# A minibinder against a Xenorhabdus fimbrial operon regulator

The starting design was a 70-residue minibinder that laid its β-strands against a fimbrial operon regulator from Xenorhabdus.

Target sequence: MNKNLSIAIGNRIRMRRRVLKLSMLSLSKSIGVSQPQLLRCEKGVRQISAAQLFRIAIVLDTPLEWFFTDCFLYFGDVAIPKKTIKNECMH

Starting binder: MRVIKFSDGEYLVFFRRDGKIYALLIDEDGRYIVTDSYARPLMDREFEGRPSYEEARRAVERAARRAAAQ

A model of the two together, with the target as the first chain:
């Protein structure tokens, strides 16, 4: 259960980072983790903390709920409205 | 309302007020932060233990009112 949440969030982090053309090194420095730790988070192997996700959301200028889009599809009871995530990168 | 529990004991709740989405992050000690949808802090406080849904909702409403009042 928690593994699926970590994988879904990690995939969204990778997607957004790549859209913004940020390297793993750049993002890892901005959020205060090592590049290997960020890689593990993006793969869903390392569990991201809520605090780390908040920092990522700020750095990527991305709504928090966007990172949970795929979690809604997997968890029925633990989800956010999908329509609030339609607009990528408004800044 | 949806609640997401993280493995480190924190949980995140999304609320909607006046067409805007807010997030409430609560740690295992009952400290909380209310943010807008972009994780910008609006308010932080302590609950007495883990809050009920109504306590959490009221905290979000207070923070939303402060943000509106400037």

Binder strand residues I4, F6, L12, F14 and L25 covered a largely nonpolar helical surface that included target A50, F54, L64 and F68. Nearby, a binder loop placed A39 against target F54, I58 and L64, while its S37 made a backbone hydrogen bond with target L64.

All structures here were computed, and every verdict on binding is a prediction from a modelled interface, not a measurement. Each trial swapped residues in the best binder so far, called the incumbent.

## Trial 1: L12M and D36M

With L12M and D36M, the binder was much less likely to bind, by the model. No reliable pose emerged. On the second strand, L12 had rested against target F54 and F68, whereas D36 only grazed target L64. Flexible methionine may have fitted the aromatic pair poorly, but the two swaps were not separated.

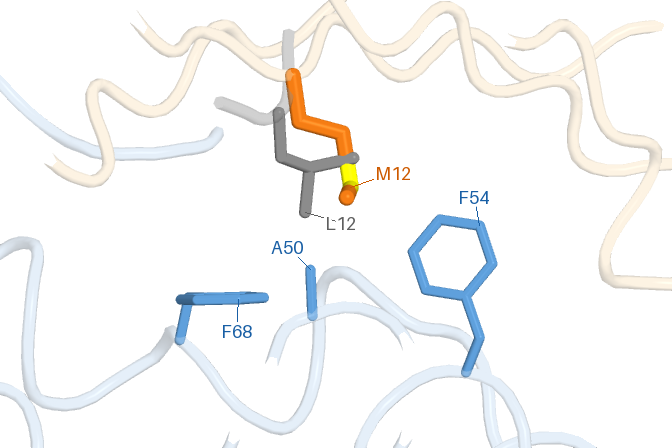
L12M laid onto the earlier pose near target A50, F54 and F68, with the old side chain gray, the new orange and target residues blue. Each close-up shows one of several predicted models, with close polar atoms joined by dashes; only those that persist from model to model count as bonds in the text.

## Trial 2: F6Y and A39I

Pairing F6Y with A39I made binding far less likely in the model, which found no convincing pose. F6, on the first strand, had lain against target S49 and A50, and A39 against target F54, I58 and L64. Either a buried hydroxyl or a crowded loop could have been responsible.

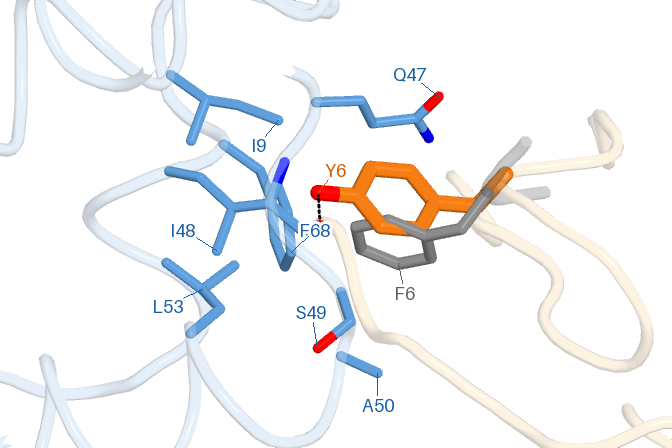
F6Y among target residues including I48, S49, A50 and F68.

## Trial 3: L12E and S37I

The predicted likelihood of binding fell sharply with L12E and S37I. The pose became uncertain. Glutamate put a charge where leucine had met target F54 and F68, a plausible penalty, although branched isoleucine might also have disturbed the loop's backbone bond to target L64.

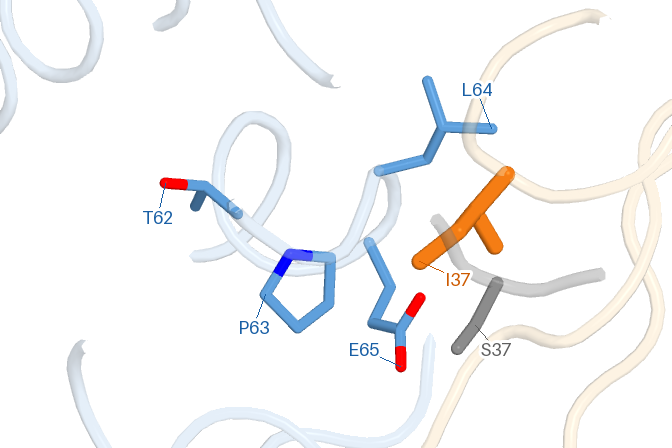
S37I laid onto the earlier pose beside target T62, P63, L64 and E65.

## Trial 4: T35V and A39V

T35V and A39V gave a design more likely to bind, by the model, and it became the incumbent. On the fourth strand, V35 kept threonine's contact with target F54, with a methyl replacing the hydroxyl. V39 touched target F54 and I58 but no longer L64. Both swaps plausibly suited this nonpolar patch. Binder S37 gained contact with target P63 and a hydrogen bond to target E65, while binder E10 lost its hold on target A50.

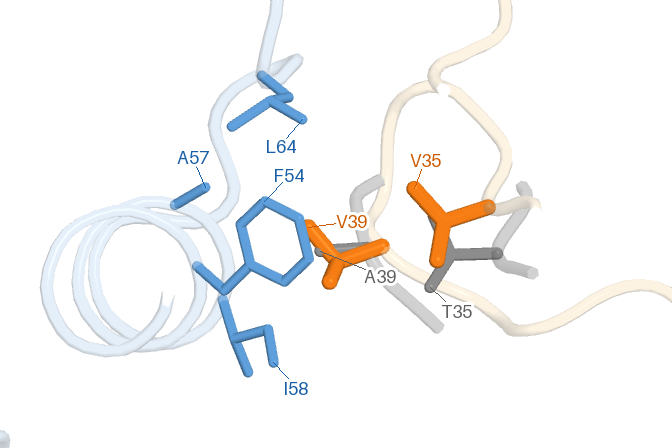
A39V and T35V near target F54, A57, I58 and L64.

## Trial 5: I4V

I4V left the design about as likely to bind in the model, so the incumbent stayed. The smaller first-strand residue kept target F68 and added F72, while binder R2 lost target I80. Either branched side chain seemed adequate here.

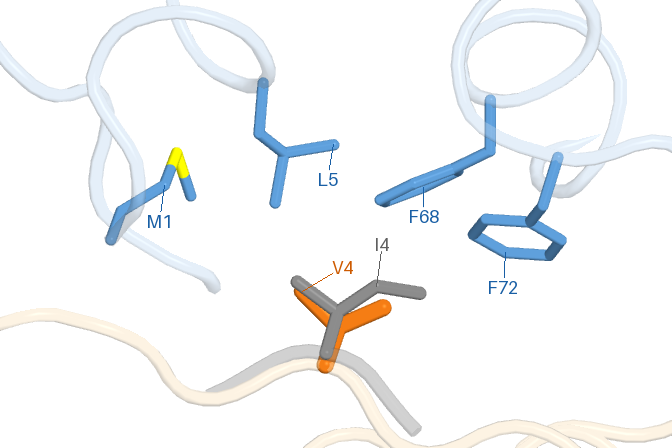
I4V with target M1, L5, F68 and F72.

## Trial 6: V39M

By the model, V39M was far less likely to bind. Valine had fitted against target F54 and I58, but methionine yielded no dependable pose. Since both are nonpolar, the result suggested that this loop site had little room for a long side chain.

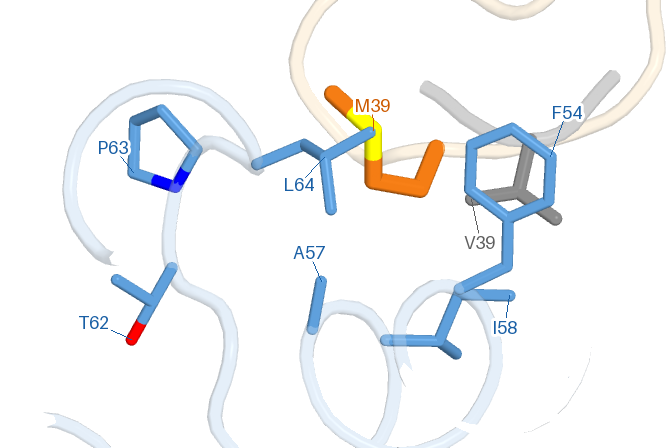
V39M among target residues including F54, I58 and L64.

## Trial 7: R2E

R2E made no appreciable difference to the predicted likelihood of binding and was not kept. Arginine, on the first strand, had touched target F72 and I80 and hydrogen-bonded to the backbone of target P81. Glutamate touched target F72 and V78 instead, so neither the positive charge nor that bond appeared essential.

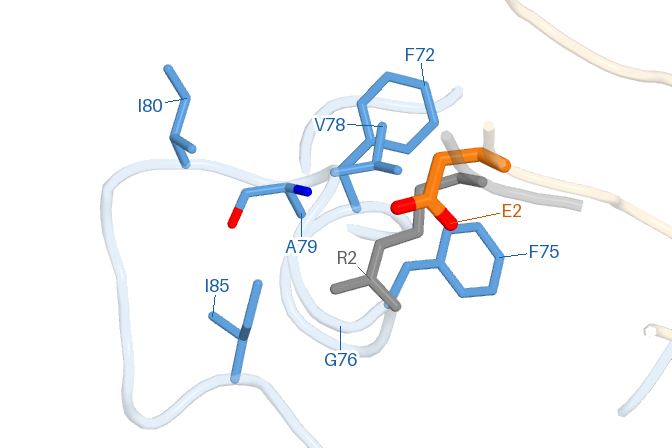
R2E near target residues including F72, V78, A79 and I80.

## Trial 8: V39A

The reversal V39A was less likely to bind, by the model. Alanine still reached target F54 and I58, but binder S37 lost its contact with target P63 and its hydrogen bond to E65, and binder R2 lost target I80. This isolated a benefit of V39, whose extra bulk may have seated the loop better.

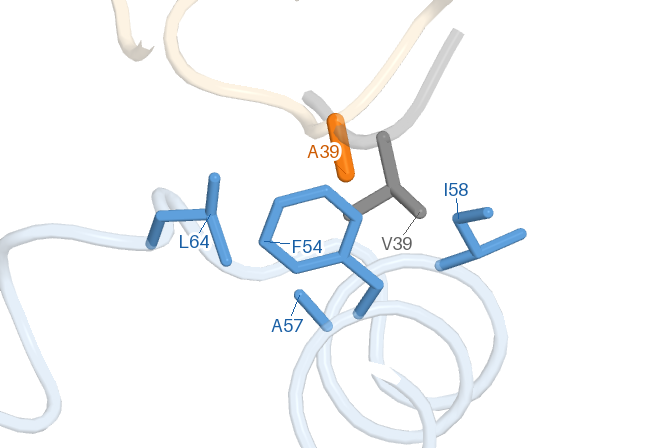
V39A beside target F54, A57, I58 and L64.

## Trial 9: D8Y

Binding became less likely in the model with D8Y. The loop aspartate had only brushed target S49 and A50, and tyrosine found no lasting partner. The pose moved and binder F6 gained target F68, but these contacts did not explain the decline.

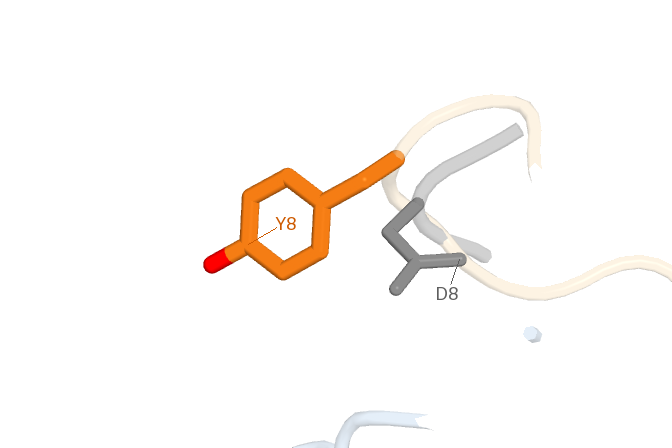
D8Y, with the old binder laid onto the new pose and no target residue close enough to draw.

## Trial 10: K5F and F14Q

Together, K5F and F14Q left the binder much less likely to bind, by the model. No pose could be trusted. K5 had hydrogen-bonded through its backbone to target Q47, and F14 had covered target L64, E65 and F68 from the second strand. Losing that ring to a polar amide was a plausible cause, though neither swap was tried alone.

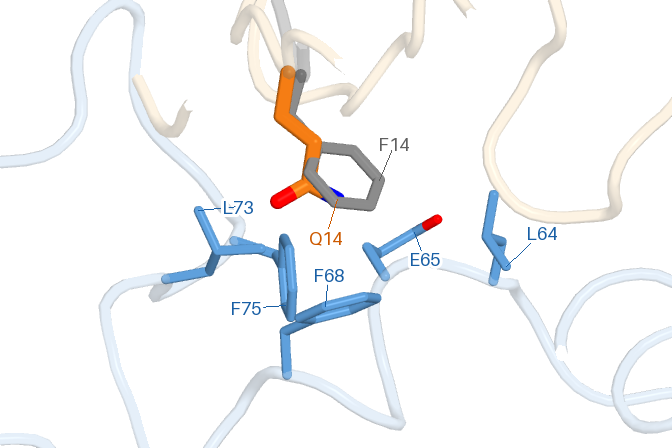
F14Q laid onto the earlier pose near target residues including L64, E65 and F68.

## Trial 11: Y11I and M43A

The model rated a design with Y11I and M43A more likely to bind, and both swaps were carried forward. Neither strand position held steady contact with the target before or after, but binder F14 and R16 gained target F75. The effect was presumably indirect, perhaps through the binder's own sheet.

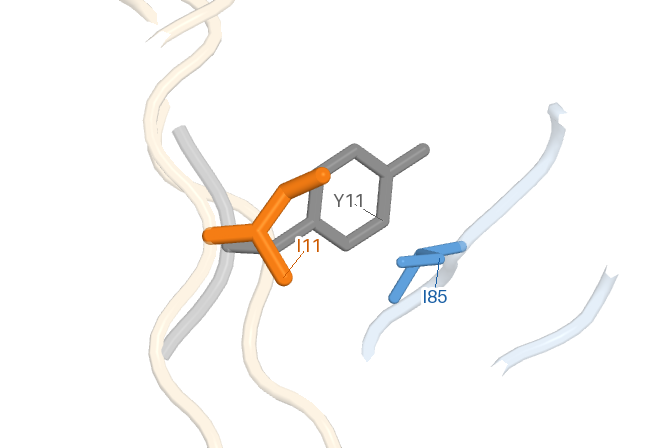
Y11I near target I85, with the old binder laid onto the new pose.

## Trial 12: I11L and I21N

With I11L and I21N, predicted binding was about as likely as before, and the incumbent stood. Position 11 still had no steady partner. On the third strand, I21 had touched target E65 and F75, whereas asparagine kept E65 and hydrogen-bonded to it. The pose shifted, binder S7 bonded to target Q47, and binder F14 and R16 lost target F75. Polar gains may have offset the lost packing.

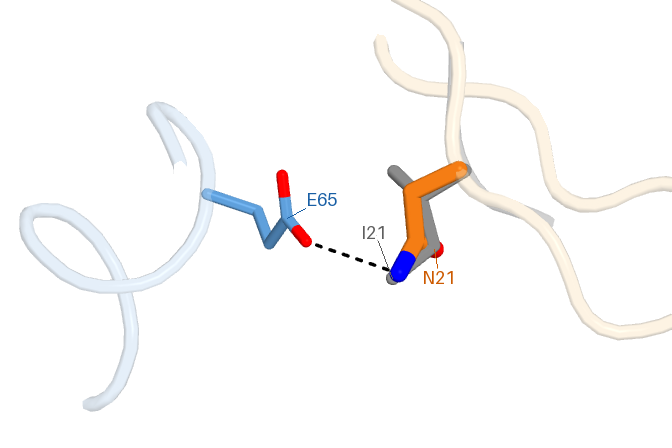
I21N beside target E65, with the old binder laid onto the new pose.

## Trial 13: S37L and Y53W

S37L with Y53W was far less likely to bind, according to the model. Leucine preserved the backbone bond to target L64 and packed against P63 and E65, but lacked a hydroxyl to bond with E65. In the binder's helix, tryptophan lost tyrosine's contact with target I80. The pose moved, binder S7 bonded to target Q47, and contacts with target I48 and F75 were lost. Either swap could have caused the fall.

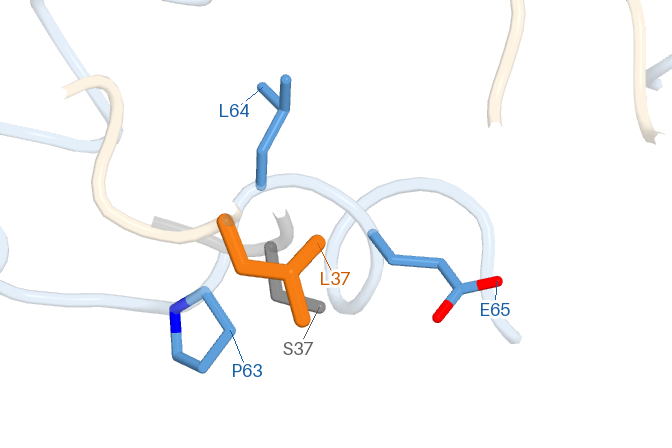
S37L against target P63, L64 and E65.

## Trial 14: E46R

E46R raised the modelled likelihood of binding and joined the incumbent. Neither side chain at this fifth-strand position touched the target steadily. The pose shifted and binder R16 lost target F75, so the contacts offered no explanation for the gain.

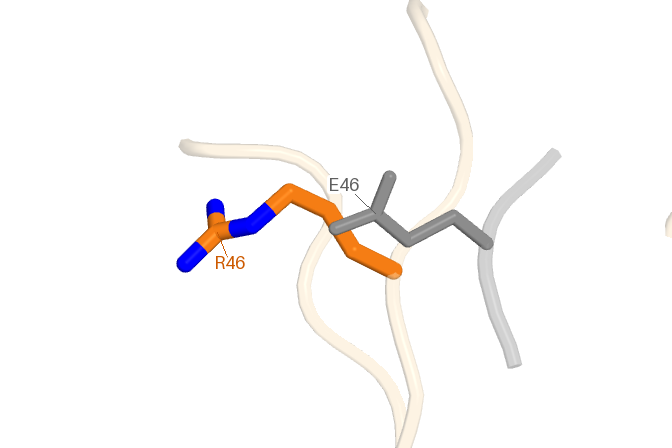
E46R, with no target residue close enough to draw.

## Trial 15: L25A

L25A alone made the design much less likely to bind, by the model. The third-strand leucine had packed against target A50 and F54, and without it no clear pose formed. Alanine probably left a gap in the nonpolar center of the interface.

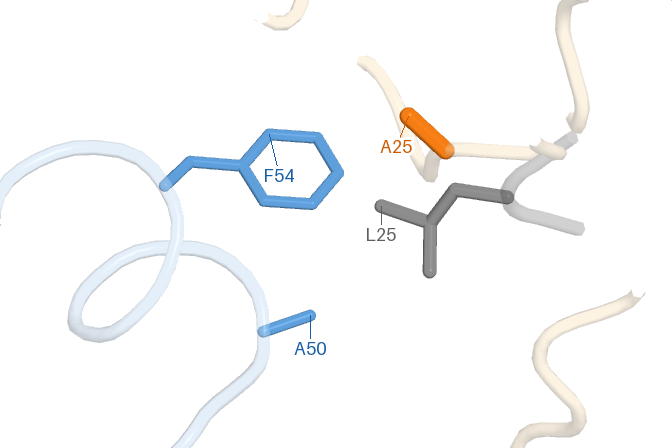
L25A laid onto the earlier pose beside target A50 and F54.

## Trial 16: K5R and V13I

The model found K5R with V13I about as likely to bind as the incumbent, which was retained. Arginine kept lysine's backbone bond, by now with target M1, but lost target M90, and position 13 had no steady contact either way. Binder F6 lost target I48 and binder I21 lost target F75, apparently at little cost.

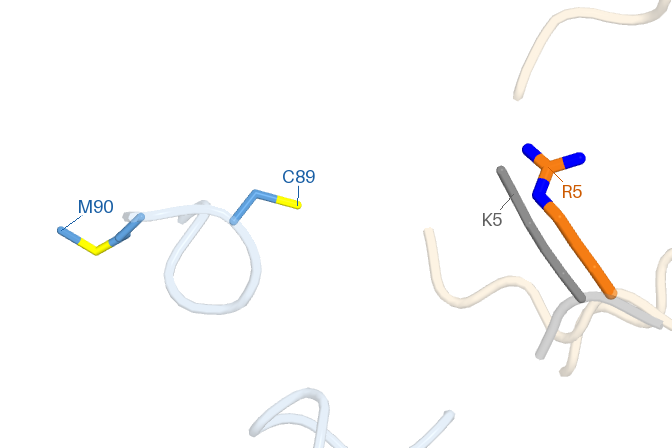
K5R near target C89 and M90.

## Trial 17: I4V and I11Y

Combining I4V and I11Y made binding far less likely, by the model. V4 kept target L5 and F68 but lost F72, and Y11 had no steady contact. The pose shifted and binder I21 lost target F75. The earlier tolerance of I4V cast suspicion on I11Y, but V4 and Y11 had coexisted in trial 5, so the surrounding sequence probably mattered too.

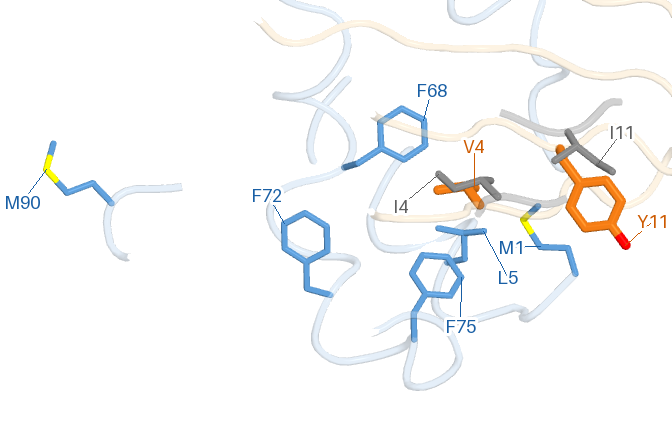
I4V and I11Y with target residues including L5, F68, F72 and F75.

## What the predictions favored

The best design came from trial 14 and carried Y11I, T35V, A39V, M43A and E46R. By the model, it was far more likely to bind than the start, and its interface was predicted with confidence.

Final binder: MRVIKFSDGEILVFFRRDGKIYALLIDEDGRYIVVDSYVRPLADRRFEGRPSYEEARRAVERAARRAAAQ

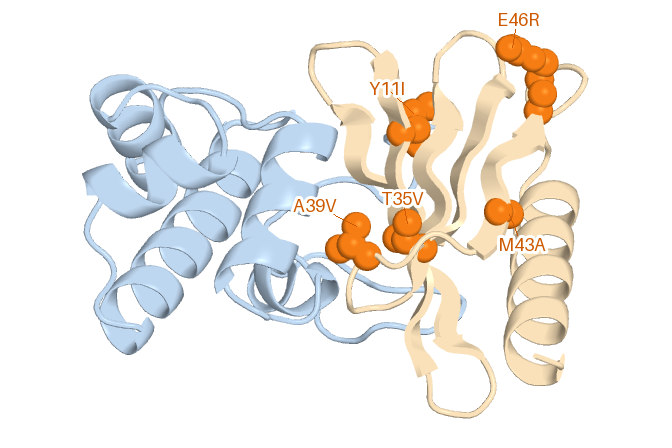
The whole final complex, with the target pale blue, the binder pale orange and side chains that differ from the start as orange spheres.

The predictions favored a close-fitting nonpolar face over target A50, F54, I58, L64 and F68. Single swaps gave the clearest evidence: binder position 25 needed more bulk than alanine, and position 39 preferred valine to both alanine and methionine. Paired swaps supported, less directly, keeping binder F6, L12 and F14 as nonpolar contacts and S37 as a small hydrogen-bonding partner for target E65. Binder V35 completed the cover of target F54.

Binder positions 2, 5 and 21 tolerated the changes tried, though I4V passed in only one of two settings. Away from the contact surface, the model favored R46 and the pair I11 and A43. The changes to avoid were shrinking the central leucine, lengthening residue 39, placing tyrosine at position 8 and, probably, putting polar groups against the target's aromatic patch.